Interviewer: The target is the endoribonuclease YbeY from Syntrophomonas wolfei subsp. wolfei: METMIINQQNKINYTKEMQQVILNVANAVAKMVKLSPNTELSVMIVDNSYIKELNLIYRGENNPTDVLSFAMNELSEEEMDLDLPGEVNVLGDIVVSLEKAVSQSEEYGHSAERELGYLIAHGMLHLLGYDHENEEERNLMRNLEERIMHKVKLER

The starting binder is a nanobody: QLQLVESGGGLVQAGGSMRLSCAASGTIFRNFNGWHRQAPGKQRELVAKIDGGEVHVDDSVKGRFTISRDNTKNTVYLQMNSLKVEDTAVYYCAALILLLLLQFYWGQGTQVTVSS

How does it sit?

Designer: Its CDR3 lays leucines and Phe104 across the target's strand residues Ile6, Met44 and Phe70 and helix residues Tyr50, Leu54, Ile57 and Tyr58. The binder's Phe32, His36, Lys49, Asp51 and Trp106 also meet that helix. Numbering is sequential along each chain, with no antibody scheme. Structures and outcomes alike are computed, not measured, with each effect judged by comparing modelled interfaces.

Interviewer: What happens with arginine in place of Gly52, glycine in place of Leu99 and proline in place of Phe104?

Designer: The mutant ranks lower than the start. Arg52 gains a salt bridge with target Glu74, and the Gly99 backbone bonds to target Asp93. However, Pro104 loses target Tyr50 and Ile57, and binder Glu54 now sits near the like-charged Glu74. Those costs may outweigh the gains.

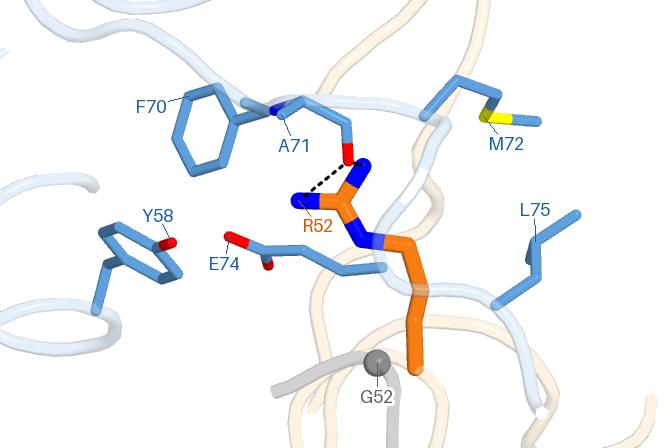
Arginine (orange) in place of Gly52 (gray), with target residues including Phe70, Ala71 and Glu74 in blue. Throughout, dashed lines are the polar contacts of just the one model drawn; a bond that most other predictions lack is treated as absent in the text.

Interviewer: And valine in place of Leu101, with isoleucine in place of Phe104?

Designer: Predicted binding is probably weaker. Ile104 keeps the ring's helix partners, but Val101 lets go of target Ile6 and Met44, and binder Leu96 loses target Tyr58 and Phe70. Thinner hydrophobic coverage could be the reason.

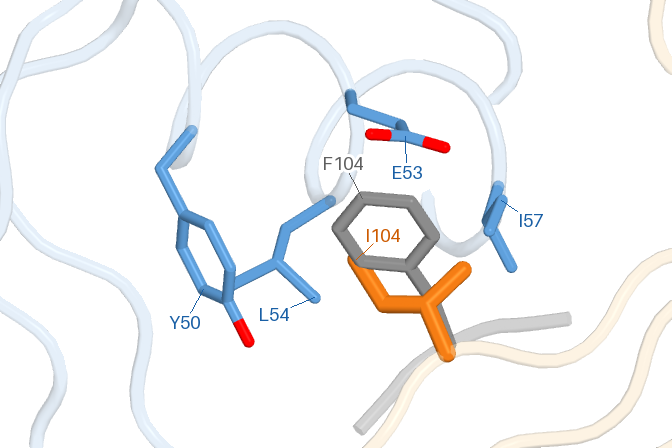
Isoleucine in place of Phe104, beside target Tyr50, Glu53, Leu54 and Ile57.

Interviewer: What about lysine in place of Glu54 and glycine in place of Leu99?

Designer: Predicted affinity is higher, and this becomes the working design. Neither position holds a steady target contact before or after, so contacts don't explain it. Reversing a negative charge near the target's acidic loop might help, but the two mutations aren't separated.

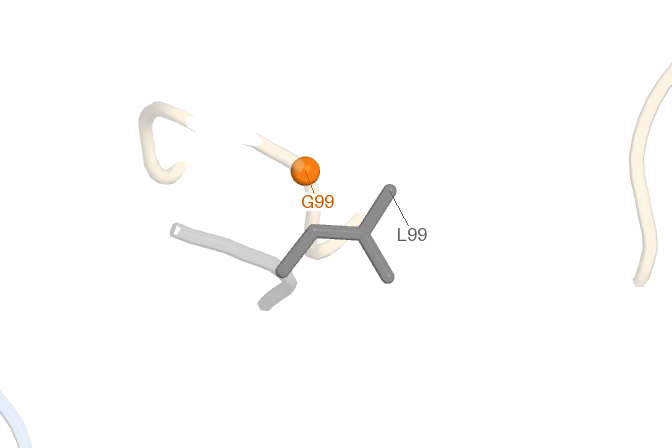
Glycine in place of Leu99, with no target residue close enough to draw.

Interviewer: From there, lysine in place of Arg30 and leucine in place of Gly52?

Designer: It ranks about the same, so the working design stays. Lys30 only grazes target Glu79, as arginine does. Leu52 settles against target Ala71, with no evident benefit.

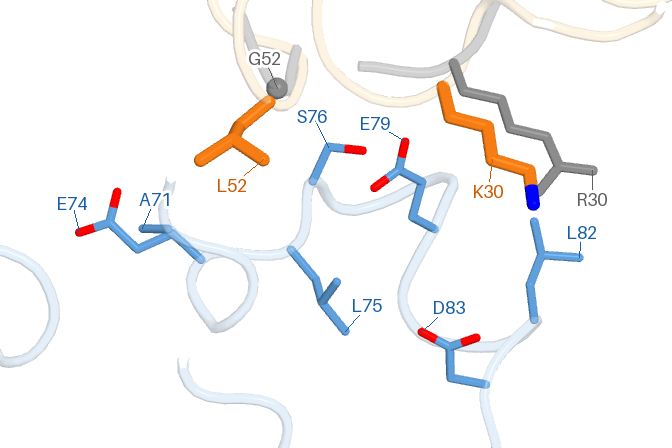
Leucine in place of Gly52 and lysine in place of Arg30, near target Ala71, Glu74 and Glu79.

Interviewer: Asparagine in place of Gly52, with isoleucine in place of Phe104?

Designer: Predicted affinity is essentially unchanged, and neither is kept. Asn52 adds a hydrogen bond to the backbone of target Ala71, and Ile104 covers the same helix residues as phenylalanine. Losses elsewhere, such as binder Ala94 leaving target Ile57, may offset the new bond.

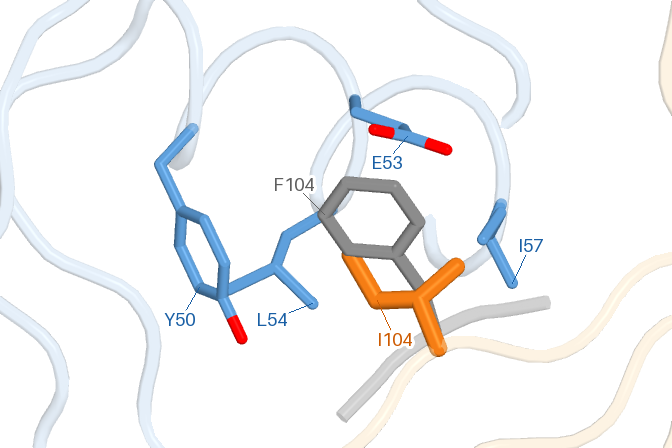
Isoleucine in place of Phe104, facing target Tyr50, Glu53, Leu54 and Ile57.

Interviewer: How about valine in place of Phe32 and threonine in place of Gly52?

Designer: The mutant ranks about level and is set aside. Val32 keeps target Tyr58 but no longer reaches Ile57, while Thr52 rests on target Glu74. New contacts from binder Phe29 and Arg30 may compensate for the missing ring.

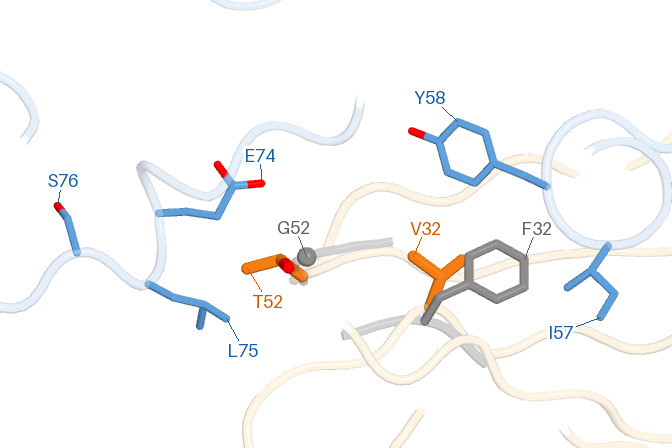
Valine in place of Phe32 and threonine in place of Gly52, with target Ile57, Tyr58 and Glu74.

Interviewer: Lysine in place of Gln103, alone?

Designer: Predicted binding hardly moves, so glutamine stays. Either side chain merely brushes target Tyr50, which suggests the added charge has little to work with.

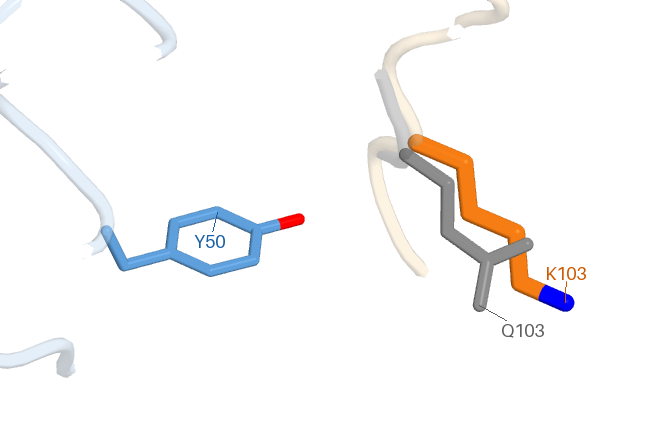
Lysine in place of Gln103, near target Tyr50.

Interviewer: What of tryptophan in place of Ala94 and phenylalanine in place of Leu96?

Designer: Predicted affinity is far lower. In the working design both positions touch target Ile57, and Leu96 also meets target Tyr58 and Phe70. The mutant cannot be placed reliably, so its contacts are unknown. Two larger side chains may overcrowd this spot.

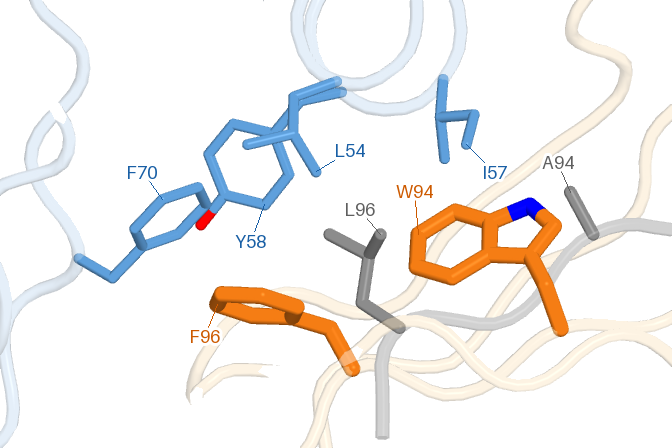
Phenylalanine in place of Leu96 and tryptophan in place of Ala94, with target Leu54, Ile57, Tyr58 and Phe70.

Interviewer: And methionine in place of Leu96, with asparagine in place of Phe104?

Designer: This ranks far lower too, again without a trustworthy docked structure. The original pair covers a largely hydrophobic patch around target Ile57. A more flexible chain and a small polar amide plausibly cover it poorly, though neither can be blamed alone.

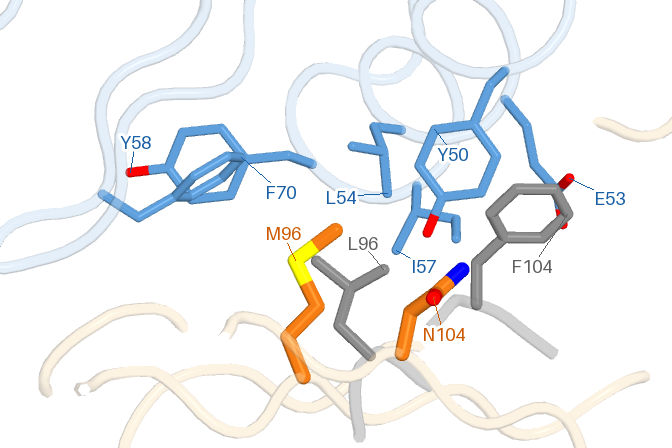
Methionine in place of Leu96 and asparagine in place of Phe104, with target Tyr50, Ile57, Tyr58 and Phe70.

Interviewer: Valine in place of Leu101 and alanine in place of Phe104?

Designer: Predicted binding is slightly weaker. Val101 retains target Gln8 and Met44 but loses Ile6. Ala104 keeps target Glu53 while giving up Tyr50, Leu54 and Ile57. So mild a penalty suggests the ring at binder position 104 is not essential.

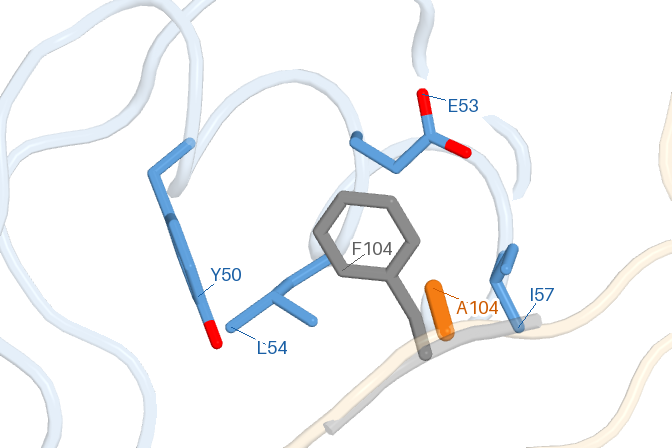
Alanine in place of Phe104, opposite target Tyr50, Glu53, Leu54 and Ile57.

Interviewer: What does leucine in place of Arg30 do?

Designer: It leaves predicted affinity about the same and isn't carried forward. Arginine skims target Glu79 and Leu82, and leucine skims only Glu79, so there seems to be little to lose or gain.

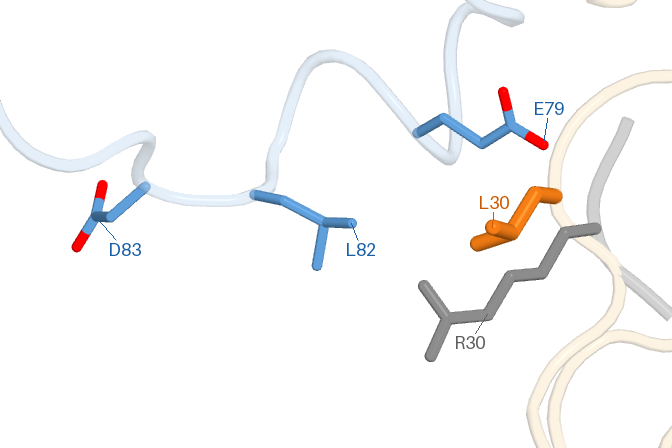
Leucine in place of Arg30, near target Glu79, Leu82 and Asp83.

Interviewer: And isoleucine in place of Tyr105?

Designer: That mutant ranks lower. Tyr105 only just reaches target Ile57, and isoleucine makes no lasting contact. Yet binder Leu96 loses target Ile57 and Tyr58, so the tyrosine may help indirectly by holding CDR3 in shape.

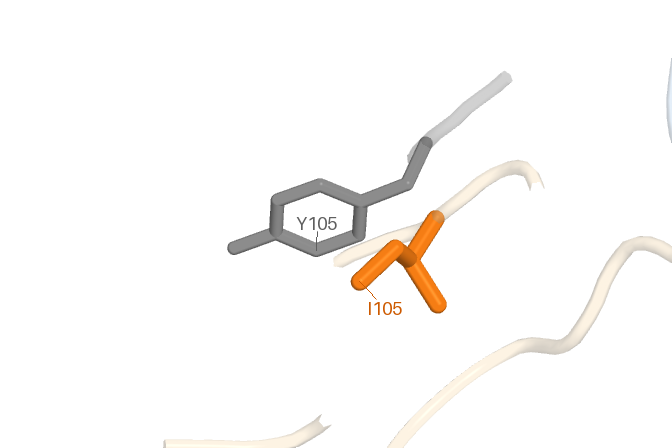
Isoleucine in place of Tyr105, with no target residue near enough to show.

Interviewer: Suppose there is tyrosine in place of Gly52, phenylalanine in place of Leu96 and tyrosine in place of Phe104.

Designer: Predicted binding is far weaker, which the contacts don't explain. Tyr52 spreads over the target's Ala71, Met72, Glu74 and Leu75, Phe96 adds target Leu54, and Tyr104 keeps the old partners. The rings may introduce strain. Touching more of the target does not guarantee a better fit.

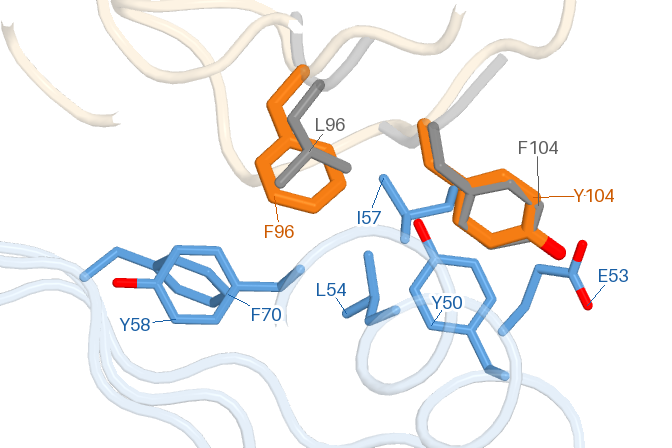
Tyrosine in place of Phe104 and phenylalanine in place of Leu96, with target Tyr50, Leu54, Ile57 and Phe70.

Interviewer: Glutamate in place of Leu101, with tyrosine in place of Gln103?

Designer: Predicted affinity is lower. Leu101 nestles against target Ile6, Gln8 and Met44, whereas glutamate scarcely touches them, and Tyr103 remains on the fringe of target Tyr50. A charge is costly to bury, so that mostly nonpolar patch probably suits glutamate badly.

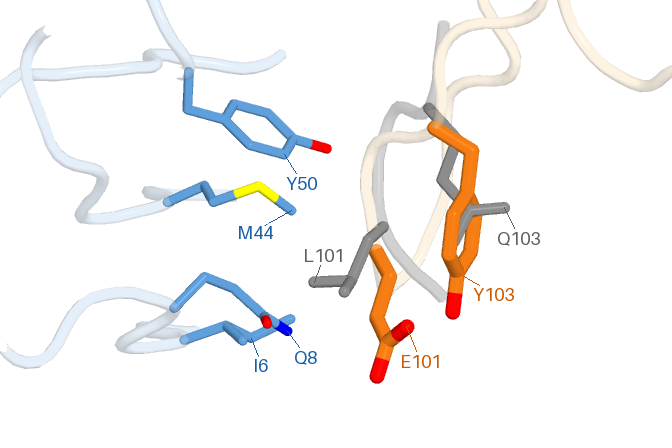
Glutamate in place of Leu101 and tyrosine in place of Gln103, with target Ile6, Gln8, Met44 and Tyr50.

Interviewer: What about leucine in place of Arg30, tyrosine in place of Phe32 and proline in place of Gly99?

Designer: The combination ranks lower. Leu30 has no stable partner, Tyr32 bonds to the backbone of target Ile57, and Pro99 meets target Met72, Leu82 and Val90. But binder His36 loses its own bond to that backbone, and Leu96 leaves target Phe70. The new contacts may displace more useful ones.

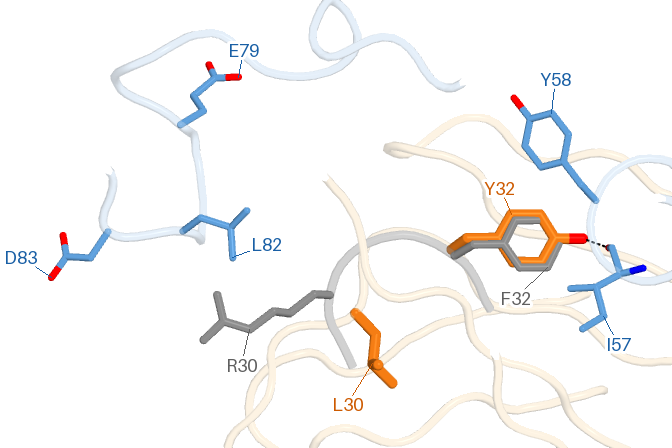
Tyrosine in place of Phe32 and leucine in place of Arg30, with target Ile57, Tyr58 and Glu79.

Interviewer: And arginine in place of Gly52, isoleucine in place of Leu102 and proline in place of Phe104?

Designer: Predicted binding is stronger, and all three enter the working design. Arg52 lies against target Phe70 and Glu74 and bonds to the Ala71 backbone. Ile102 keeps leucine's contacts with target Tyr50 and Phe70 and adds Met44, Leu54, Asp93 and Val95, while Pro104 gives up target Ile57. The earlier, lower-ranking mutant with Arg52 and Pro104 lacks only Lys54 and Ile102, so the difference appears to lie in one or both, perhaps through relieved repulsion or fuller packing.

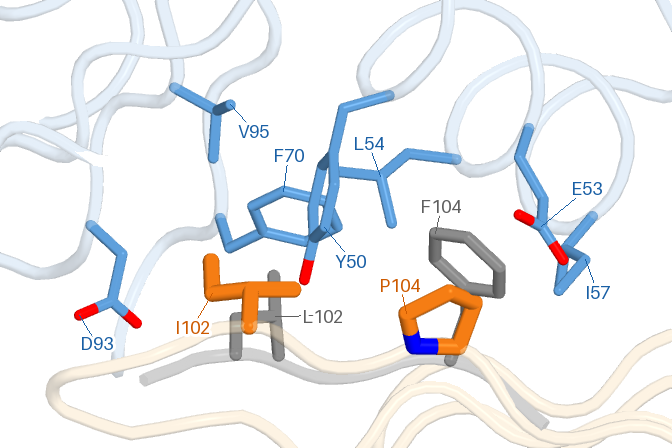
Isoleucine in place of Leu102 and proline in place of Phe104, with target Tyr50, Leu54, Phe70 and Val95.

Interviewer: On that design, valine in place of each of Phe32, Asp51 and Leu101?

Designer: It ranks lower. Val32 loses target Ile57, and Val101 trades target Gln8 for Met44. Val51 touches target Glu74 but cannot make aspartate's hydrogen bond to target Tyr58. A looser hold on the helix is possible, although an earlier mutant loses that bond and the same Ile57 contact without penalty.

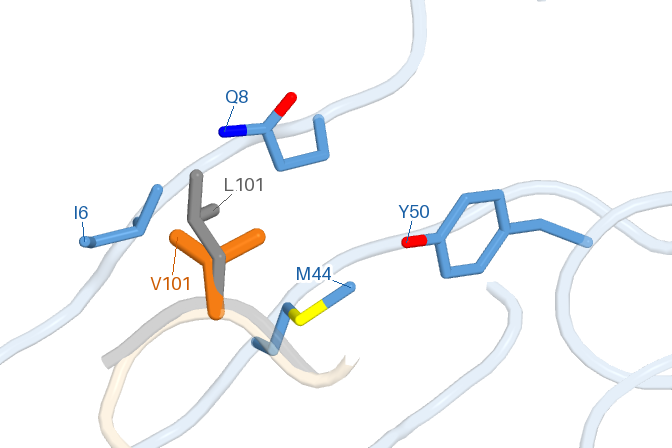
Valine in place of Leu101, beside target Ile6, Gln8, Met44 and Tyr50.

Interviewer: Methionine in place of Arg30?

Designer: Predicted affinity is higher, and the mutation is kept. Arginine only grazes target Glu79 and methionine has no consistent contact, so the interface offers no explanation. Removing the charge may not be enough, since leucine here makes no difference in an earlier working design.

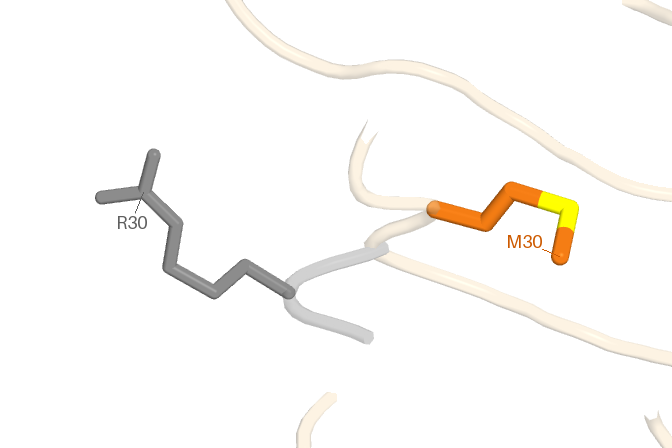
Methionine in place of Arg30, with the old binder laid onto the new pose and no target residue close enough to draw.

Interviewer: Which design is best overall?

Designer: That one, which ranks far higher than the start and has a confidently predicted interface: QLQLVESGGGLVQAGGSMRLSCAASGTIFMNFNGWHRQAPGKQRELVAKIDRGKVHVDDSVKGRFTISRDNTKNTVYLQMNSLKVEDTAVYYCAALILGLLIQPYWGQGTQVTVSS

It carries methionine in place of Arg30, arginine in place of Gly52, lysine in place of Glu54, glycine in place of Leu99, isoleucine in place of Leu102 and proline in place of Phe104.

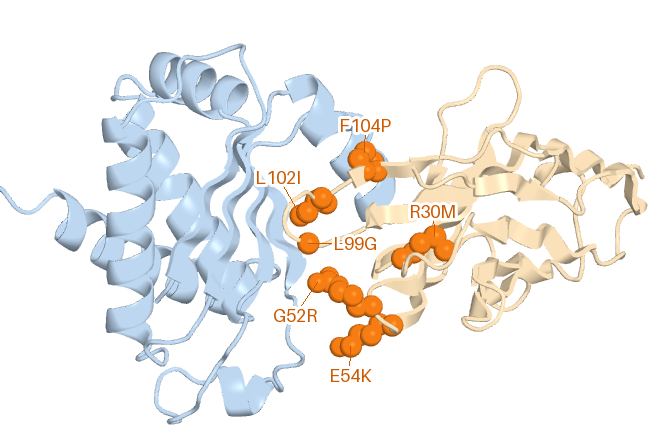
The whole final complex, with the target pale blue, the binder pale orange and side chains that differ from the start as orange spheres.

Interviewer: So what does this target want from a binder?

Designer: The predictions favor aliphatic CDR3 side chains on its hydrophobic face: Ala94 and Leu96 at target Ile57, Leu96 and Leu98 at target Phe70, Leu101 at target Ile6 and Met44, and Ile102 spanning helix and strands. Binder Phe32 and Trp106 add aromatic packing on the helix, while His36, Lys49 and Asp51 supply hydrogen bonds.

Arg52 and Pro104 are favored in the company of Lys54 and Ile102, and binder position 104 need not be aromatic. Met30 and Tyr105 are preferred despite little direct contact.

The predictions argue against shortening or charging Leu101, and most strongly against replacing Leu96, though those changes always come with other mutations. Extra contacts at the rim appear to be worth little if they disturb that hydrophobic centre.